Mutating a nanobody against a Parcubacteria plasmid stabilization protein

The surface this nanobody covers combines β-strands and helices, with hydrophobic side chains interspersed among charged ones. It belongs to the target, a plasmid stabilization protein from the Parcubacteria group.

Target sequence: MRIFFDNKFIKDFKKLPRETHEDTDRLLALVKEDPFHSLLHTKKLGGPLAGLYSFRVKEYRVLFRIEKPDTVFLIEIGNRKDIYKK

Starting nanobody: QVQLQESGGGLVQAGGSLRLSCATSTHISSFNAMAWFRQAPGKEREFVAVLSLTVSFTDYANSVKNRFTISRDNAKNTVYLQMNSLKPEDTAVYYCAAGDNLNNYLSLKFYDNWGQGTQVTVSS

Predicted complex (target, then binder):
Amino acid sequence: MRIFFDNKFIKDFKKLPRETHEDTDRLLALVKEDPFHSLLHTKKLGGPLAGLYSFRVKEYRVLFRIEKPDTVFLIEIGNRKDIYKK
Amino acid sequence: QVQLQESGGGLVQAGGSLRLSCATSTHISSFNAMAWFRQAPGKEREFVAVLSLTVSFTDYANSVKNRFTISRDNAKNTVYLQMNSLKPEDTAVYYCAAGDNLNNYLSLKFYDNWGQGTQVTVSS
Repeated sequence: MRIFFDNKFIKDFKKLPRETHEDTDRLLALVKEDPFHSLLHTKKLGGPLAGLYSFRVKEYRVLFRIEKPDTVFLIEIGNRKDIYKK
Repeated sequence: QVQLQESGGGLVQAGGSLRLSCATSTHISSFNAMAWFRQAPGKEREFVAVLSLTVSFTDYANSVKNRFTISRDNAKNTVYLQMNSLKPEDTAVYYCAAGDNLNNYLSLKFYDNWGQGTQVTVSS
């Protein structure tokens, strides 16, 4: 898979604790292999977020979409309490 | 003004190896990404490899995957392109680029800083 990073994702990522950076980097290796890799526990979102997916990094969530044929677009990363608000 | 300077180009026989260097005039972490592009005579400049300086991520053009490796040395403010199993089709001017956008790292327009290029020639 190719991975593109929204500017919001990069901005949000830079604000996170260092240990969350390391966890996120490990999970990105799995996303590059398969965004539905069992270790990601990827969740399909509904309602206002229909068509999007998320996976967990500690108390944070990475919001993403899949673009055909083989691209993952990382949209944002944030606290689970805030990331689902749209 | 940030300056990028490529080096390490030259003439090599097919099957050979070269390592390109791209030195920056500022600390390498002042960018979100560094990349290599190449341009053969009569062709458009094309993506070769990218290294994210923010997340642990690299990517390659399909034509160079498993033969080329992008890497960095933070102490030297330098990004490298190790080129193995070189083919005549790899003959081009190789350009180093740096920028802040990872939302389409394949596109030239997302890189704000470019080197002057280094020639790589692969003979049969």

Numbering is sequential along each chain and follows no antibody scheme. The nanobody's CDR2 loop covers target I3 and F5 on a strand, along with target I10, F13, K14, D25, L28 and K32 on helices, and forms a salt bridge with target R2. CDR3 rests against target F4 and pairs its backbone with that of target F5, while CDR1 reaches target K14.

Every structure and outcome here is a computed prediction, with nothing measured in a lab. Each round mutates the template, meaning the best nanobody so far, and is judged against it. Only improvements are carried forward.

1. N32->D, L102->V and L106->I go in together, and the predicted call is worse. In the template, N32 hydrogen-bonds to target K14, L102 lies against target F5 and I10, and L106 against target R2 and F4. The variant cannot be placed reliably on the target. Swapping leucines for β-branched residues may spoil the fit, but no mutation can be singled out.

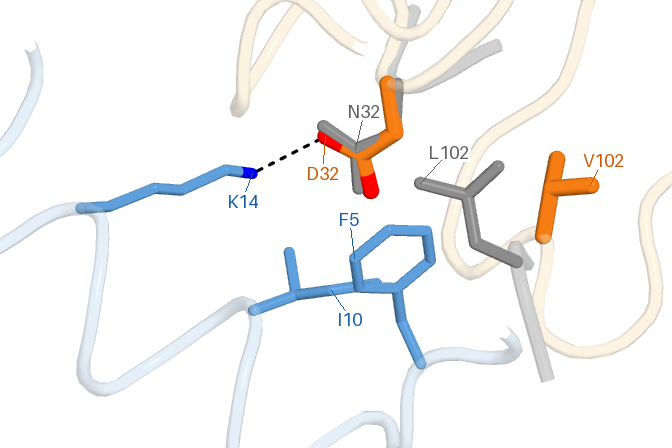
L102->V and N32->D are shown near target F5, I10 and K14, with old side chains gray, new ones orange and target residues blue. In every panel, a dashed line is a polar contact in that particular model; the text goes by what most predictions agree on, which may be fewer bonds.

2. The sequence containing Y105->P is predicted to bind the target far more loosely. Y105 rests against target F4, whereas the proline variant has no dependable bound structure. Proline removes both the aromatic ring and the backbone NH, and it restricts the loop's shape, any of which could matter here.

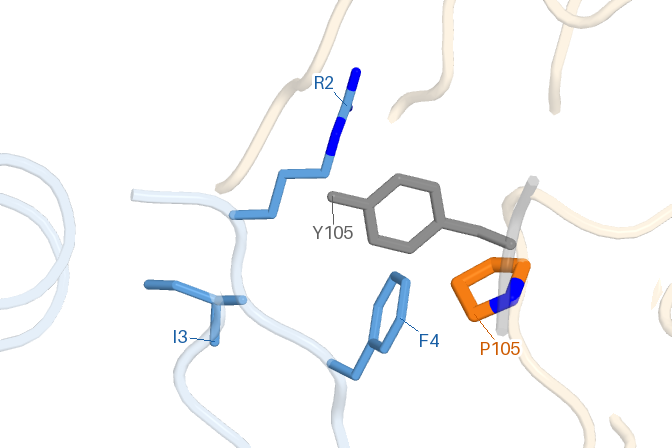
Y105->P is overlaid on the template's pose, beside target R2, I3 and F4.

3. When V55->S, N103->M and Y105->W are modeled, the complex is greatly destabilized. V55 normally sits among target F5, F13 and L28, N103 meets target F5 and F73, and Y105 meets target F4. The new contacts are uncertain. A small, polar serine seems ill suited to that hydrophobic cluster, although the other mutations may also contribute.

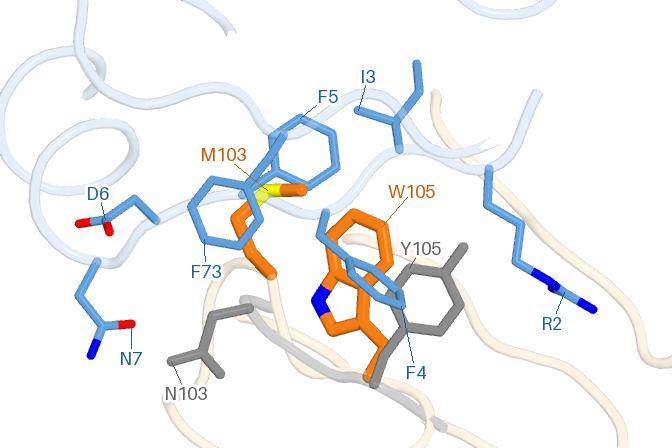
N103->M and Y105->W are overlaid on the template's pose, near target F4, F5 and F73.

4. For the T54->V variant, the computed verdict is beneficial. Both side chains contact target I10, F13 and K14. Valine keeps threonine's branched shape but replaces its hydroxyl with a methyl group, which probably suits this largely nonpolar helix face, including the carbon chain of the lysine. V54 joins the template.

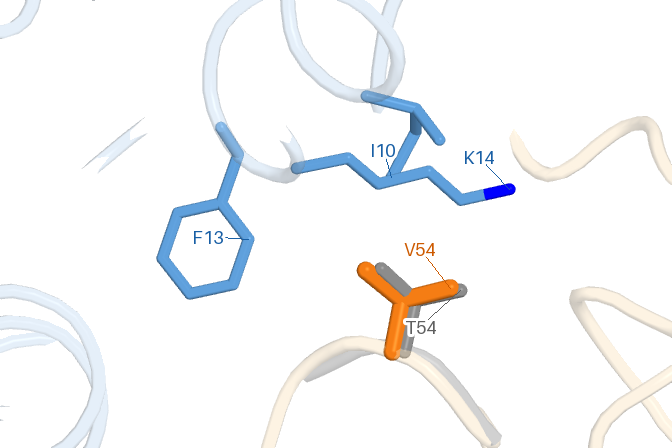
T54->V is shown with target I10, F13 and K14.

5. The predicted effect of V54->Y is strongly unfavorable for binding. Tyrosine keeps contact with target K14 but loses target I10 and F13, and the nanobody's L102 also parts from target I10. The ring appears too bulky for the space valine fills, disturbing a neighboring loop as well.

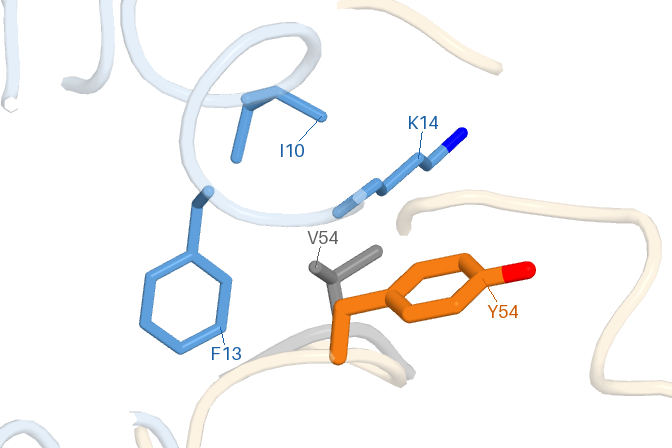
V54->Y is shown with target I10, F13 and K14.

6. For the D59->S variant, we'd expect weaker binding than the template's. In the current template, D59 forms salt bridges with target R2 and K32. Serine finds no lasting partner, and F57 loses its contact with target K32. A negative charge here probably helps hold CDR2 against these basic residues.

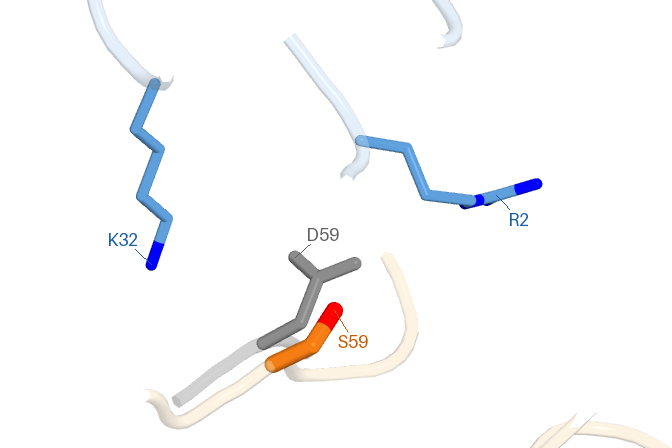
D59->S is shown with target R2 and K32.

7. With V54->W, D59->E and Y105->E, the predicted call is far worse. The original residues engage the target's helix around F13, its basic R2 and K32, and its F4, respectively. No trustworthy arrangement emerges for the variant. Crowding by tryptophan would agree with round 5, but cannot be separated from the effects of the glutamates.

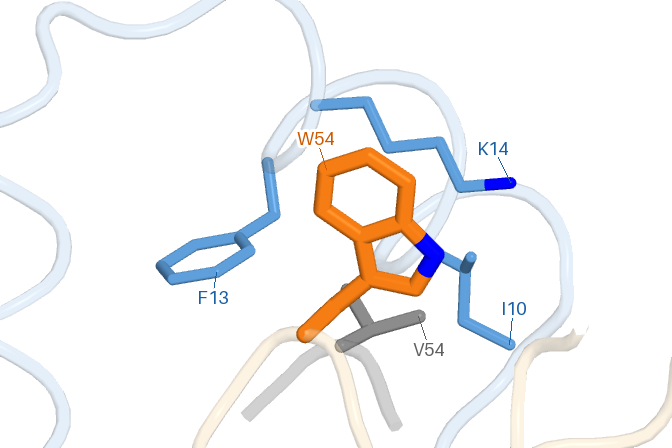
V54->W is shown with target I10, F13 and K14.

8. The sequence containing N32->Y, N101->D and L106->F is expected to bind much more loosely. In the template, N32 and N101 hydrogen-bond to target K14 and N7, respectively, and L106 touches target R2 and F4. The mutations add bulk and a negative charge, but the variant's position is too uncertain to reveal which matters.

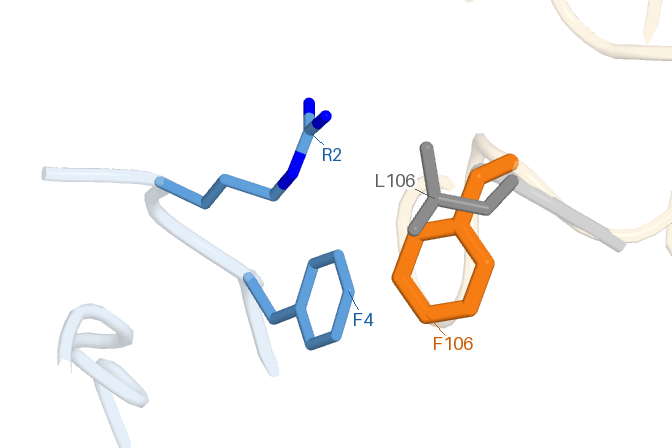
L106->F is overlaid on the template's pose, beside target R2 and F4.

9. When F57->Y is modeled, the complex is stabilized. The ring still lies against target I3, F5 and K32, and the residue gains a hydrogen bond to the backbone of target I3, presumably through its new hydroxyl. Y105 also picks up contact with target R2. The likely advantage is a polar bond added without sacrificing packing. Y57 joins the template.

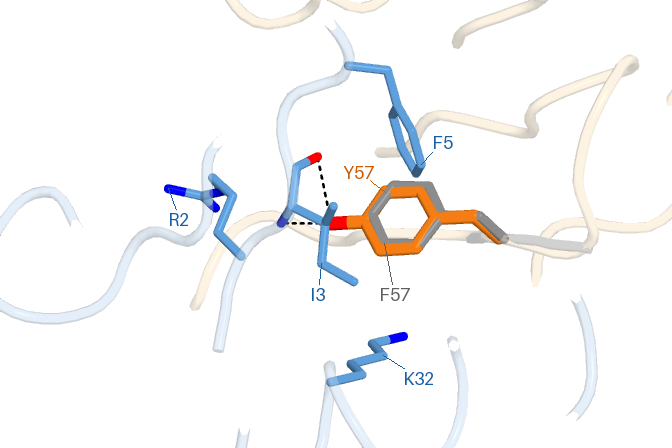
F57->Y is shown with target R2, I3, F5 and K32.

10. The computed verdict on L106->Y is detrimental. Leucine touches target R2 and F4, while tyrosine retains only target F4. The template's hydrogen bond from Y105 to the backbone of target I3 also disappears, suggesting that the larger ring nudges CDR3 out of alignment with the strand.

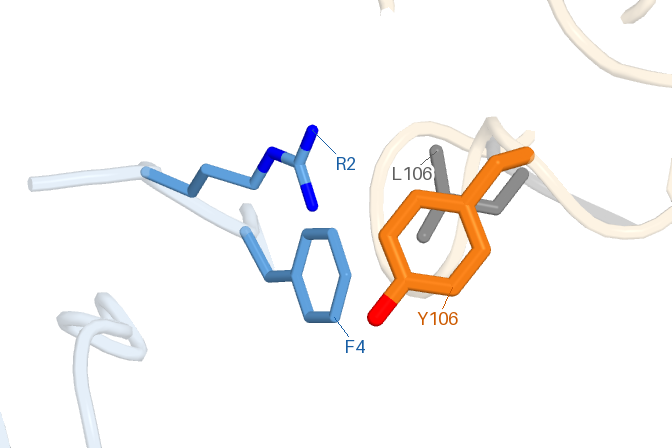
L106->Y is shown with target R2 and F4.

11. N104->V has a strongly unfavorable predicted effect on binding. Asparagine only grazes target F4, and valine makes no consistent contact, so the contacts do not explain so large a change. Asparagine may support a loop conformation that β-branched valine adopts poorly.

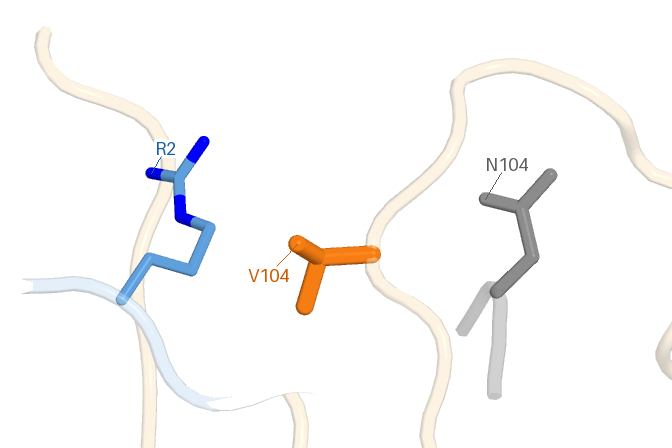
N104->V is shown near target R2, with the template overlaid on the variant's pose.

12. For the variant with S56->K, N103->R and L108->A, we'd expect stronger binding than the template's. K56 keeps serine's packing and backbone hydrogen bond with target D25, and position 108 has no steady contact before or after. R103 preserves the backbone pairing with target F5 and contact with target F73, and adds a salt bridge to target D6. It also approaches the like-charged target R65, and N101 loses its hydrogen bond to target N7. The salt bridge may outweigh these costs, but its contribution is not isolated. All three mutations join the template.

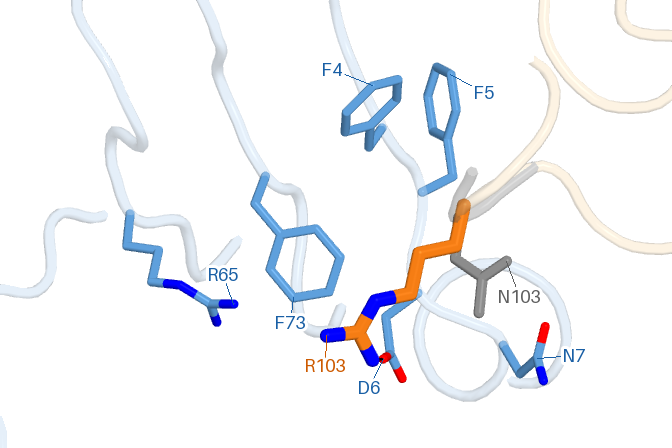
N103->R is shown with target F5, D6, R65 and F73.

13. For K56->R, L102->E and R103->Y, the predicted call is worse. R56 engages target D25 as lysine does. E102 still touches target F5 but loses the backbone bond to it and the contact with target I10, while Y103 gives up the salt bridge to target D6. Either the charge placed at a hydrophobic site or the lost ion pair could be responsible.

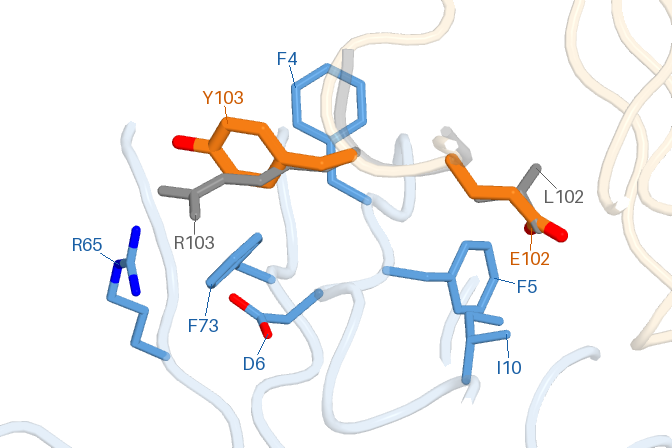
R103->Y and L102->E are shown with target F5, D6, I10, R65 and F73.

14. The sequence containing Y57->K is predicted to bind far more loosely. Tyrosine's packing against target I3, F5 and K32 gives way to a complex with no well-defined geometry. Flexible lysine probably cannot replace the flat ring, and it would bring positive charge near target K32.

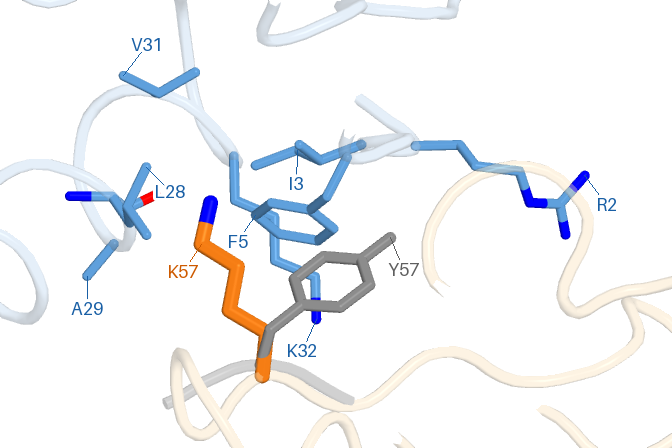
Y57->K is overlaid on the template's pose, among target I3, F5, L28 and K32.

15. When V54->Y is modeled again, now in the updated template, the complex is destabilized. Tyrosine retains target F13 as well as target K14 this time, but again loses target I10. The penalty is milder than in round 5, yet both results suggest that compact valine fits this helix better.

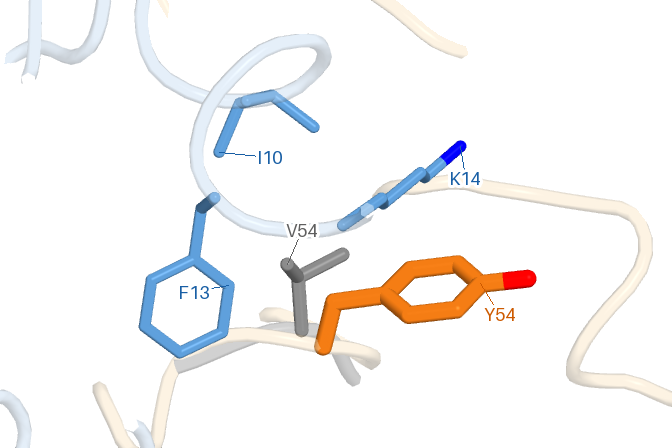
V54->Y is shown beside target I10, F13 and K14.

16. For Y105->Q, the computed verdict is detrimental. Glutamine preserves the hydrogen bond to the backbone of target I3 and still touches target F4, but loses target R2. The broad surface of the tyrosine ring seems to contribute something the hydrogen bond alone cannot supply.

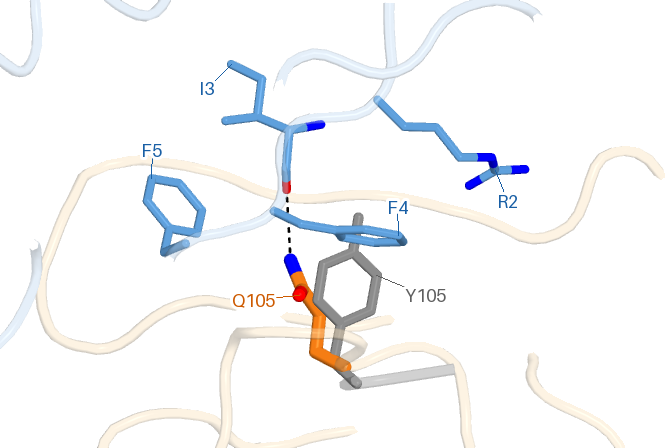
Y105->Q is shown with target R2, I3, F4 and F5.

17. The combined effect of N32->W, V54->M and V55->D is predicted to be strongly unfavorable. These replace a hydrogen-bond partner of target K14 and both valines around target F13, and the variant's placement is unresolved. Burying aspartate among target F5, F13 and L28 would probably be costly, though position 55, as in round 3, does not change alone.

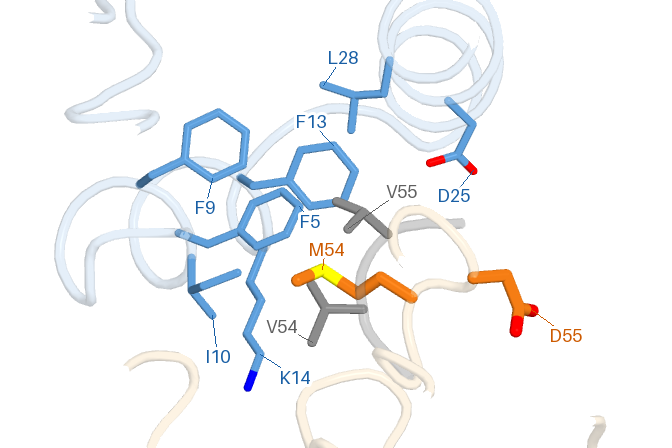
V54->M and V55->D are overlaid on the template's pose, among target F5, I10, F13, K14 and L28.

18. With L102->G, R103->K and L106->V, we'd expect weaker binding than the template's. G102 keeps its backbone bond to target F5 but has no side chain to cover target F5 and I10. K103, though still positive, lacks the salt bridge to target D6, and V106 leaves target F4 and only brushes target R2. Elsewhere, N32 gains contact with target I10, but V54 loses target K14, and Y60 and Y105 lose their hydrogen bonds to target R2 and I3. Together, the smaller side chains seem to unsettle the wider interface.

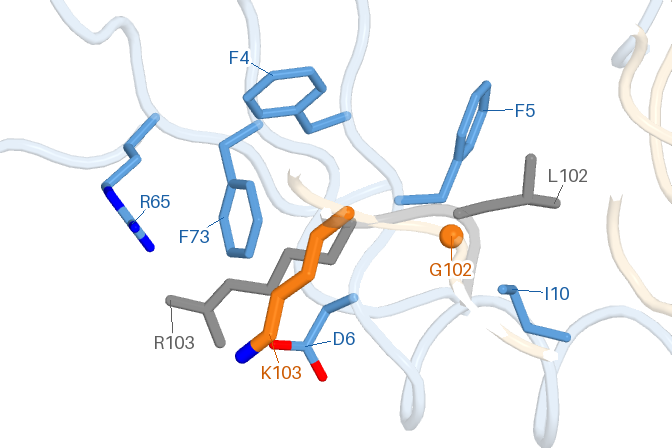
R103->K and L102->G are shown with target F5, D6, I10, R65 and F73.

19. The predicted call on Y57->E is far worse. Glutamate gains a salt bridge to target K32, but gives up the ring's packing against target I3, F5 and K32 and the hydrogen bond to target I3. Y60 also loses its backbone hydrogen bond to target R2. Since both charges fare badly at position 57, the missing ring is the likeliest common cause.

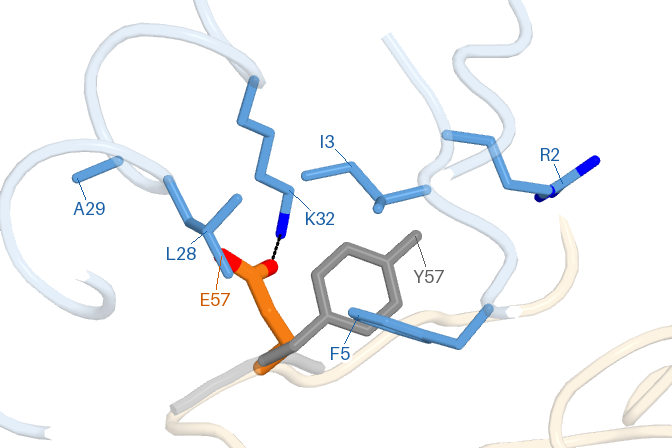
Y57->E is shown with target R2, I3, F5 and K32.

The best design is the template from round 12, carrying T54->V, S56->K, F57->Y, N103->R and L108->A. It is predicted to bind far better than the starting nanobody, and its interface is modeled with confidence.

Final nanobody: QVQLQESGGGLVQAGGSLRLSCATSTHISSFNAMAWFRQAPGKEREFVAVLSLVVKYTDYANSVKNRFTISRDNAKNTVYLQMNSLKPEDTAVYYCAAGDNLRNYLSAKFYDNWGQGTQVTVSS

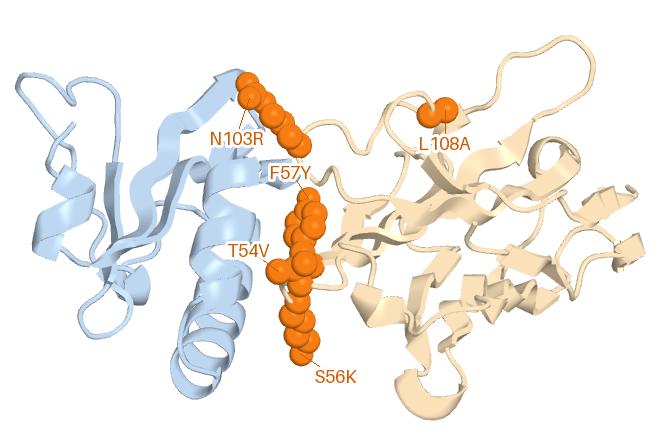
The final complex is shown with the target pale blue, the nanobody pale orange and the side chains that differ from the start as orange spheres.

On this target's helices, the predictions favor compact hydrophobic side chains: V54 against target I10, F13 and K14, and probably V55 among target F5, F13 and L28. At position 57 they favor tyrosine, which combines ring packing with a hydrogen bond to the target's strand, and at 59 an aspartate within reach of target R2.

Along the strand, the favored CDR3 pairs the backbones of L102 and R103 with target F5 and covers target R2 and F4 with Y105 and L106. Leucine at 102 adds hydrophobic contact and arginine at 103 reaches target D6, although support for both comes only from combined mutations. The predictions argue against large rings at 54 or 106, charge at 57, proline or glutamine at 105 and, less certainly, polar residues at 55. They also favor keeping N104, which seems to matter despite making almost no contact with the target.